Side-chain replacements in a minibinder for a Shewanella acyl-CoA thioesterase

The target was an acyl-CoA thioesterase from Shewanella: MKYYSRQLVLPVNLNSCQTLCCGQLLSWINEQATIFASCQMKSQCHVAKVISEINFMTPAVVGDILEFGFDSVSLGQSSVTIRCKVRNKINQAPIASIDKMVFVNINERGLPIPHGMRANAA

The starting binder had this sequence: SAAGLRPVRLDVEIRDLADPSRVIERRSQTFRADFSGSPSAIAIAFLRQNANRFSPGKILRIRIRVLDQ

Computed backbone of the complex, before any changes:
Amino acid sequence: MKYYSRQLVLPVNLNSCQTLCCGQLLSWINEQATIFASCQMKSQCHVAKVISEINFMTPAVVGDILEFGFDSVSLGQSSVTIRCKVRNKINQAPIASIDKMVFVNINERGLPIPHGMRANAA
Amino acid sequence: SAAGLRPVRLDVEIRDLADPSRVIERRSQTFRADFSGSPSAIAIAFLRQNANRFSPGKILRIRIRVLDQ
């Protein structure tokens, strides 16, 4: 698992209980996951088809720095399956995880097409 | 438009952070939603609409699937 990006939690990101809003956190995960999937398929034209087992564990507060980590789990003909872990940079507390996110490479009509990448060490 | 709605399955499981082996609550919902590109958008909307049900110190597992393939 490599951690590719960091995000500072700001006051605008908090809910009324002064913790990071889960919807905001998932938005950040989706953005970073989309970038990672683009690199794995060498394609900017893809859609997320599946998100499974989203776990929110330790809450984050203002001033926390979150690290976003991703692995490629499998590579289909037109798709990539990835997993995500989010941790606190300072104390390594687990913030969130997503067991499975599936991104599908598509053409201009929205239909699946092969991305041409190979799974070498699946 | 109702013609743009897709069947969606949402499963939610809540566990205590102090005792992660014990499930506090499970819920399943099937509904139709205007899905414009991503299961994550549905999950984000659900979390924002239900923020008061999810408190700090809980482990929340959410699975979301679009059922029409």

All structures and effects described here are computed predictions that have not been verified by experiment.

After S36R+S40I, the binder was predicted to bind tighter than the starting design. In its helix, Ser40 had hydrogen-bonded to the target's Asn30. Ile40 gave up that bond, stayed against target Asn30 and Ile51, and also reached Leu26, suggesting that this patch suited a hydrophobic side chain. Arg36, in a binder loop, only grazed target Val47. Both replacements were carried forward.

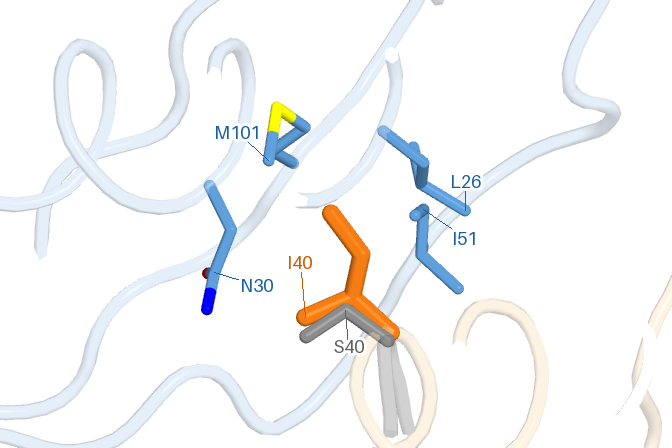
S40I, with the old side chain in gray, the new one in orange, and target Leu26, Asn30, Ile51 and Met101 in blue. The close-ups each come from a single predicted structure, whose polar contacts are dashed; some don't hold up in repeat predictions, and the text doesn't count them.

Carrying the loop replacements A51P+F54L, the binder was predicted to improve on the best design so far. Pro51 lost alanine's backbone hydrogen bond to target Asn15. Leu54 kept phenylalanine's contacts with target Phe56 and Pro59 and traded Cys22 for Met57. Proline may have stiffened the loop, or leucine may have fitted this nonpolar surface better. Both were kept.

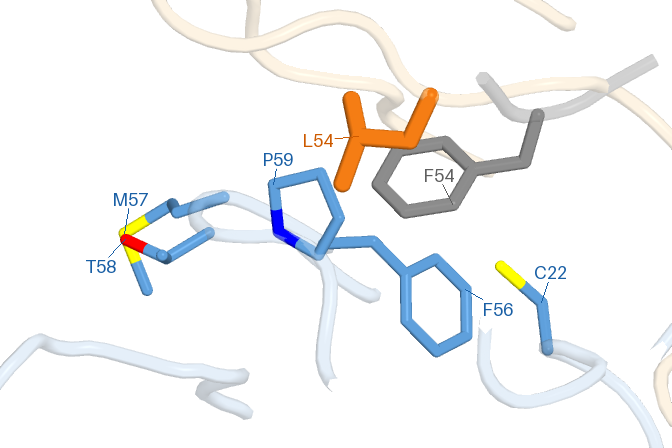
F54L beside target Cys22, Phe56, Met57 and Pro59.

The predicted effect of P39K+A43L on binding was a large reduction. In the binder's helix, Lys39 hydrogen-bonded to the backbone of target Lys49 but lacked proline's contact with Ile51. Leu43 pressed against target Leu26, which alanine had only brushed. The binder shifted and its Leu47 left target Phe56, perhaps because the helix had little room for extra bulk. The mutant was dropped.

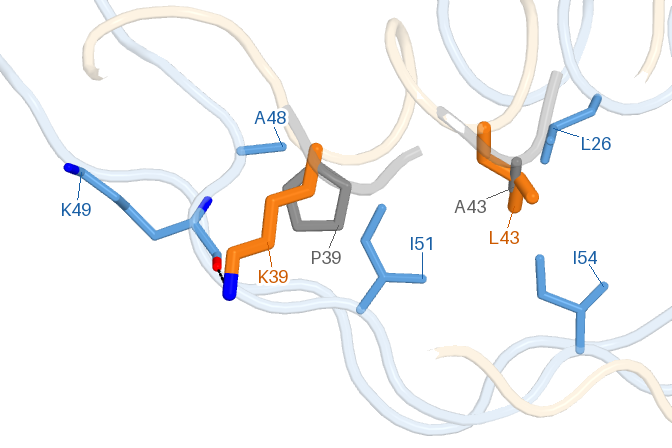
P39K+A43L with target Leu26, Lys49, Ile51 and Ile54.

The S55L mutant gained predicted affinity and became the best design so far. Like the serine before it, this loop leucine only skimmed target Pro59, so its own contacts did not explain the gain. Nearby, binder Pro51 and Asn52 gained hydrogen bonds to target Asn15, and Asn52 also to Ser16, hinting that the loop had settled differently.

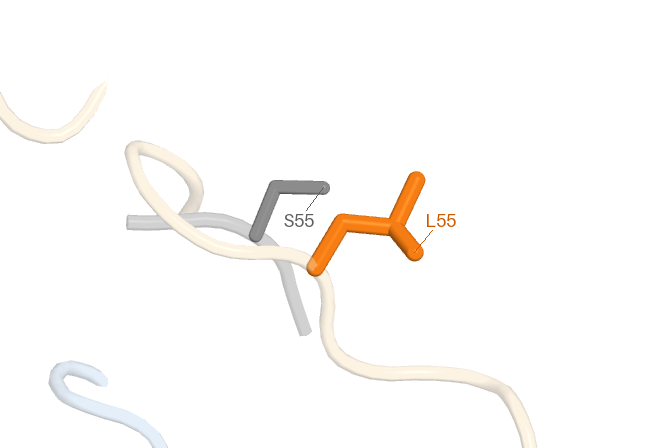
S55L, with no target residue close enough to be drawn.

With L47R+L54I, modelled binding got much worse. The binder's helical Leu47 had rested against target Cys22, Gly23, Leu26 and Phe56. Arginine kept only Cys22 and Leu26, and its charge was probably costly in such nonpolar surroundings. In the loop, Ile54 retained leucine's contacts and added target Thr58, although the loop's hydrogen bonds to Asn15 disappeared. Neither replacement was kept.

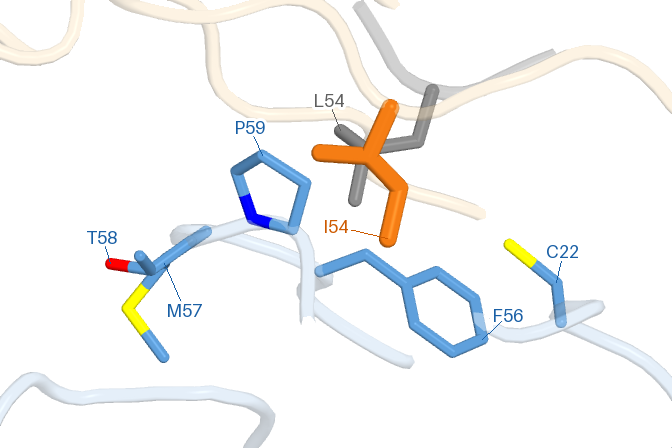
L54I among target Cys22, Phe56, Met57, Thr58 and Pro59.

After T30V+N52E, the binder was expected to hold on about as tightly as the best design so far, which stayed in place. Its strand position 30 made no lasting target contact either way. Glu52 lost asparagine's hydrogen bonds to target Asn15 and Ser16, suggesting that those bonds were dispensable, or were offset by new contacts such as binder Arg53 against target Cys17.

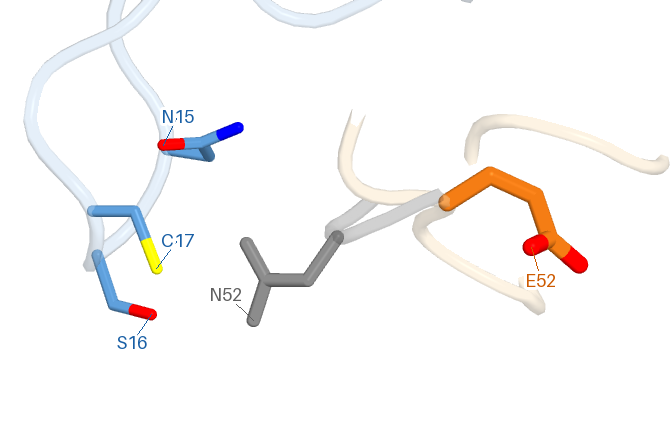
N52E near target Asn15, Ser16 and Cys17.

After P39K+N52E+I62Q, the binder was predicted to bind far more loosely. Its Ile62 had lain against target Ile54, with a backbone hydrogen bond joining their strands. Polar Gln62 lost the bond and most of the contact, and the binder moved. Lys39 traded proline's packing for a backbone bond to target Ala48, while Glu52 still bonded to target Ser16. Since N52E had been tolerated before, the other replacements were the likelier causes. None was retained.

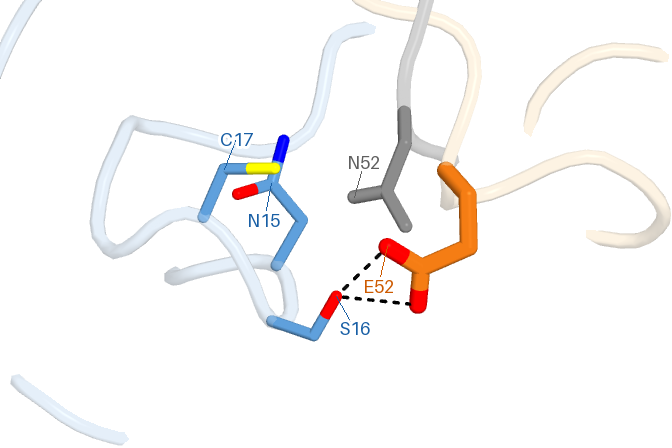
N52E in this mutant, alongside target Asn15, Ser16 and Cys17.

Carrying A43V+I44H in its helix, the binder was impaired in predicted binding. Val43 met target Leu26 and Ile54 more fully than alanine had. His44 kept isoleucine's contact with target Ser27 and hydrogen-bonded to the backbone of Gly23, but left Leu26. A polar bond may have been a poor exchange for hydrophobic contact, or valine may have crowded the helix. The pair was set aside.

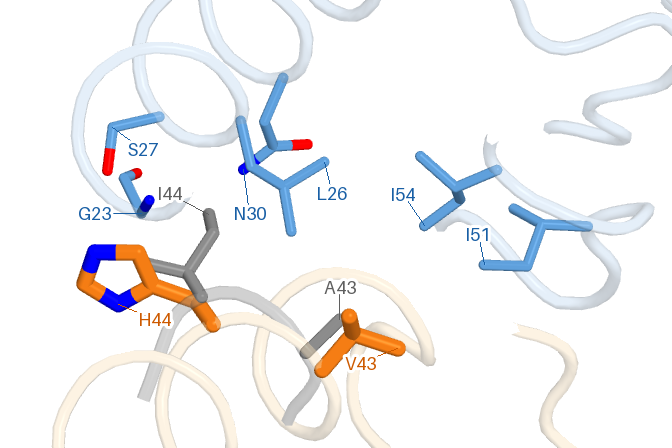
A43V+I44H facing target Gly23, Leu26, Ser27 and Ile54.

The computed effect of K58Q+I59V was a reduction in binding, so neither strand replacement was kept. Binder position 58 still lightly touched target Phe56 and Met57, and the shorter Val59 still lay against Met57. Apart from a lost hydrogen bond between binder Asn52 and target Asn15, the contacts offered little explanation.

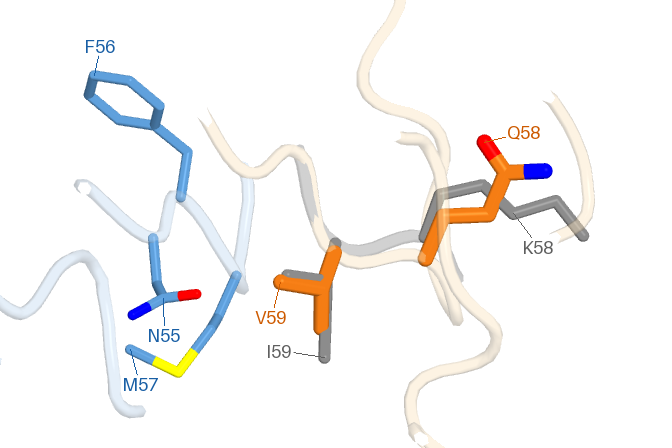
K58Q+I59V next to target Asn55, Phe56 and Met57.

The L54Y+R61H mutant lost a great deal of predicted affinity and was discarded. The binder's Leu54 had nestled among target Cys22, Phe56, Met57 and Pro59, whereas Tyr54 merely grazed Cys22. The larger, hydroxyl-bearing ring apparently fitted that surface poorly. On the binder's strand, His61 hydrogen-bonded to target Glu53 but lost arginine's bond to Asn55, which may also have mattered.

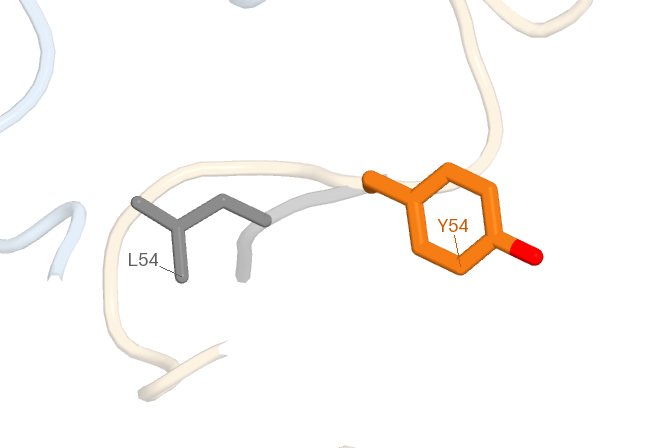
L54Y, with the old binder laid onto the new pose and no target residue near enough to be drawn.

When it came to A43K+L55F, predicted binding got far worse. Lys43 hydrogen-bonded to the backbone of target Ile51, but along the same helix, Pro39 came away from target Lys49 and Ile51, and Leu47 from target Phe56. A long, charged side chain plausibly disturbed the seating that alanine allowed. In the binder's loop, Phe55 found no stable partner. Both replacements were dropped.

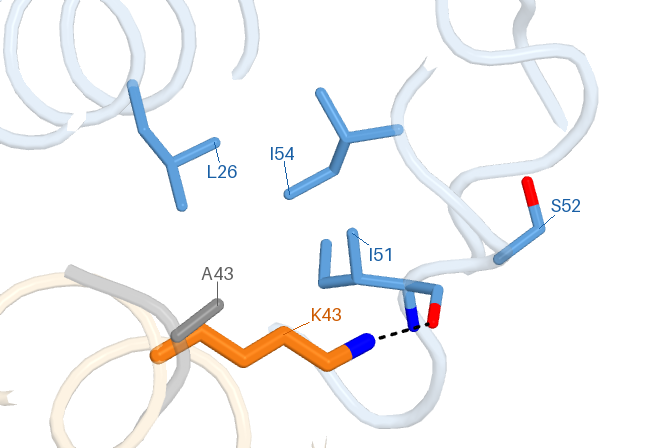
A43K with target Leu26, Ile51, Ser52 and Ile54.

After A43G+I62P, the modelled binder held on much more loosely than the best design so far. Its Pro62 still touched target Ile54 but lost the backbone hydrogen bond, consistent with proline's missing amide hydrogen and poor fit in strands. Gly43 kept only a faint contact with target Leu26 and may have loosened the helix. The binder shifted, and the mutant went no further.

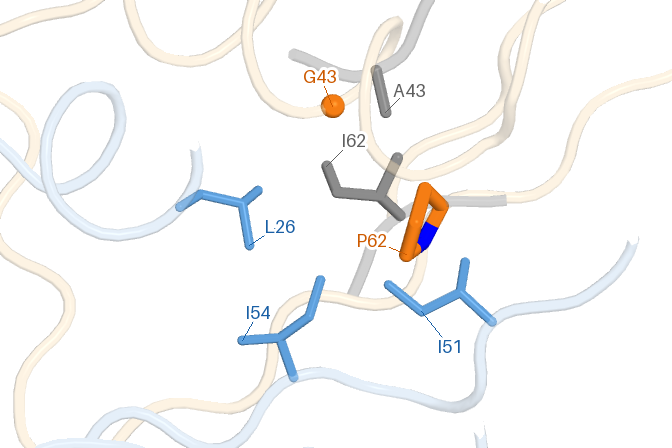
A43G+I62P near target Leu26, Ile51 and Ile54, with the old binder laid onto the new pose.

After F35P+I62L+I64F, the binder was expected to bind tighter. On its strand, Phe64 reached target Ile51, where Ile64 had made no lasting contact. Leu62 lost the backbone bond to target Ile54 and only brushed Ile51 and Ile54. In the loop, Pro35 edged up to target Lys49, to which binder Arg36 gained a backbone hydrogen bond. The new aromatic and loop contacts may have outweighed the loss, and all three replacements were carried forward.

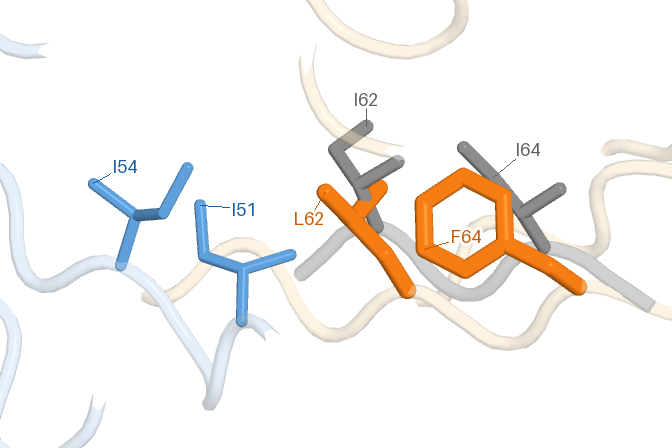
I62L+I64F beside target Ile51 and Ile54, with the old binder laid onto the new pose.

Carrying G37P+I40L+F64S, the binder was severely impaired in predicted binding. Small, polar Ser64 lost the contact with target Ile51. Leu40 also left Ile51, along with Ala48, and met target Ile29 instead. Pro37 grazed only Ala48 of glycine's target neighbors, and binder Arg36 and Ser38 lost their hydrogen bonds, perhaps because the loop needed glycine's flexibility. None of the replacements was kept.

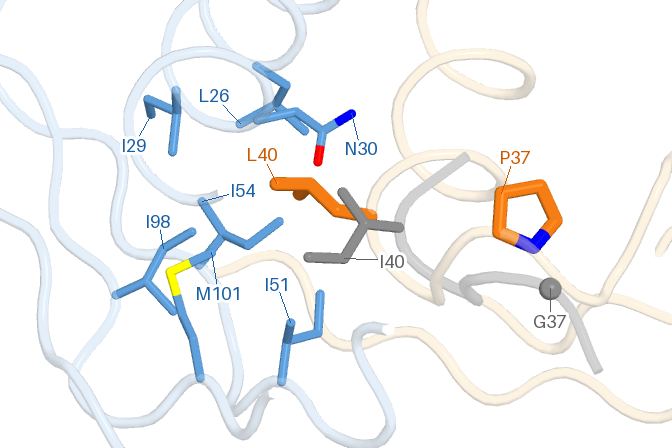
G37P+I40L with target Leu26, Ile29, Asn30 and Ile51.

The effect of L60F+F64Y was a large reduction in computed binding. On the binder's strand, Phe60 kept the backbone bond to target Ile54 and the contact with Phe56, but lost leucine's packing against Ile54. Tyr64 no longer held target Ile51, possibly because its hydroxyl was hard to accommodate beside a hydrophobic side chain. The best design so far stood.

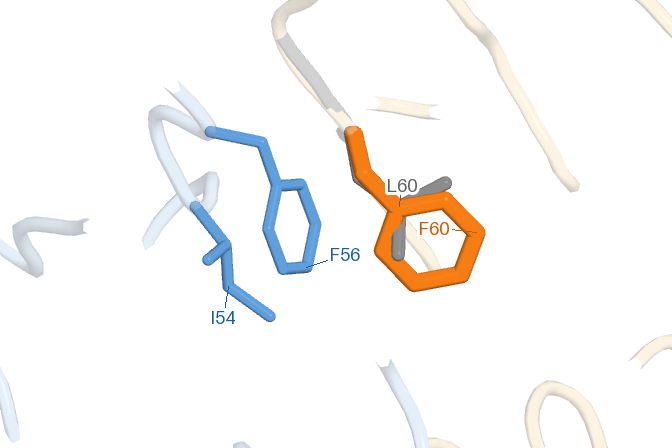
L60F next to target Ile54 and Phe56.

The R61P+F64Y mutant lost much of its predicted affinity and was set aside. Tyr64 again failed to engage target Ile51. Pro61 stayed in marginal contact with target Glu53, as arginine had, though it may have strained the binder's strand. Farther off, binder Ser38 and Ile40 lost interactions with target Ala48.

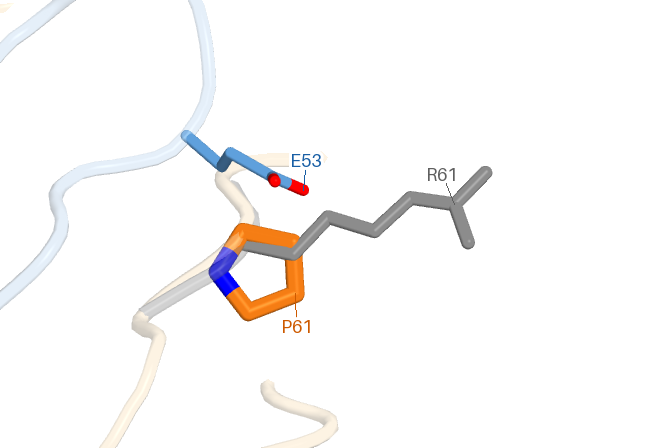
R61P near target Glu53.

With L47M+F64V, binding was expected to get much worse. In the binder's helix, Met47 kept target Cys22 and Gly23 but lost Leu26, while on its strand the short Val64 no longer reached target Ile51. Both new residues were hydrophobic, so shape and reach seemed to matter as well as polarity. Neither was retained.

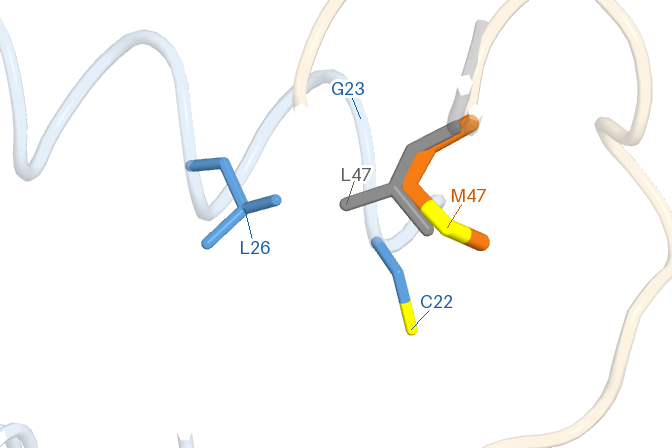
L47M beside target Cys22, Gly23 and Leu26.

After P51Y+L60R, the binder was predicted to hold on far more loosely. Its loop residue Tyr51 lay against target Asn15 and Cys21, in place of proline's backbone bond to Asn15. Arg60 lost leucine's packing against target Ile54 and Phe56, and its backbone bond moved from Ile54 to Phe56, which binder Gly57 released. A charge at this hydrophobic spot may have upset the strand pairing. The mutant was dropped.

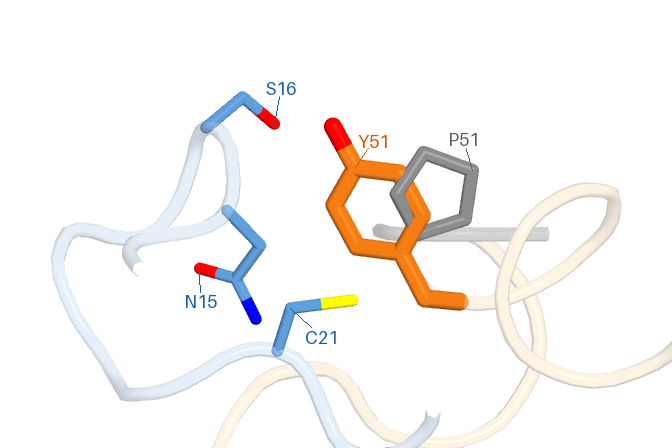
P51Y with target Asn15, Ser16 and Cys21.

After I40S+K58W, the binder was predicted to bind more loosely. Its Ser40 recovered the hydrogen bond to target Asn30 but gave up isoleucine's packing against Leu26, Asn30, Ala48 and Ile51, again suggesting that nonpolar contact was worth more here. However, bulky Trp58 also lost a backbone bond from the binder's strand to target Phe56, and the binder shifted, so the cause was not isolated. Neither replacement was kept.

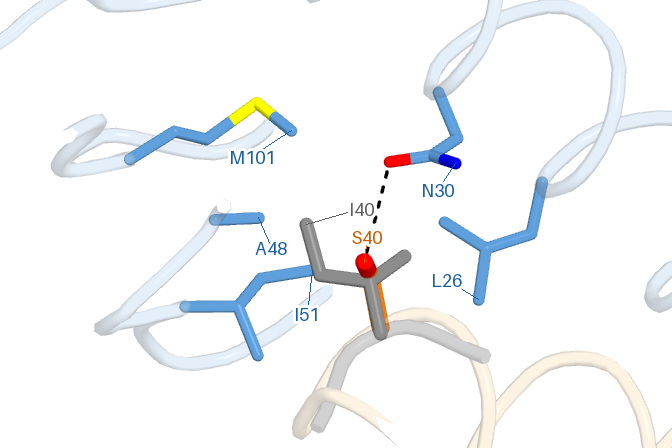
I40S among target Leu26, Asn30, Ala48 and Ile51.

The best design overall carried F35P+S36R+S40I+A51P+F54L+S55L+I62L+I64F. Its interface was modelled with confidence, and it was predicted to bind far better than the start.

Its sequence was: SAAGLRPVRLDVEIRDLADPSRVIERRSQTFRADPRGSPIAIAIAFLRQNPNRLLPGKILRLRFRVLDQ

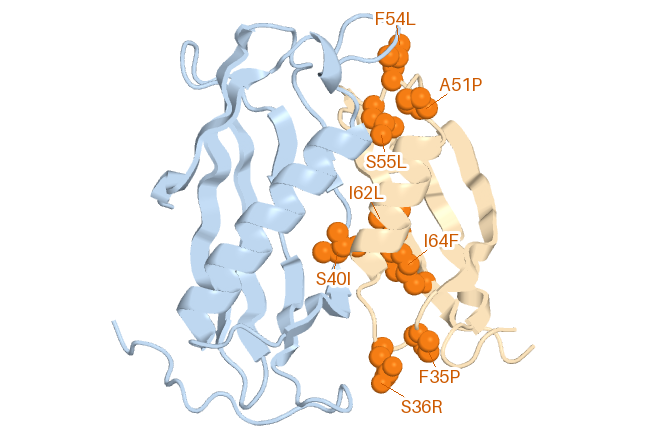
The whole final complex, with the target in pale blue, the binder in pale orange, and side chains that differ from the start as orange spheres.

The predictions favored a binder helix with branched hydrophobic side chains: Ile40 against target Leu26, Asn30, Ala48 and Ile51, Ile44 against target Leu26 and Ser27, and Leu47 against target Cys22, Gly23 and Leu26. They also favored keeping the binder's Pro39 and small Ala43. Every mutant that altered either fared worse, though always with other replacements present.

Along the binder's strand, the predictions favored backbone pairing with target Ile54, Phe56 and Met57, with Leu60 covering target Ile54 and Phe56, and Phe64 reaching target Ile51. In the binder's loops they favored leucine at positions 54 and 55, with Leu55 ending up against target Cys22 and Phe56, and hydrogen bonds from Arg36 and Ser38 to target Lys49 and Ala48, respectively.

Because most replacements came in combination, the things to avoid remained inferences: charge at binder positions 43, 47 or 60, proline within the pairing strand, tyrosine at 54 or 64, and small residues at 64. Overall, the predictions favored well-fitted hydrophobic side chains over new hydrogen bonds gained at their expense.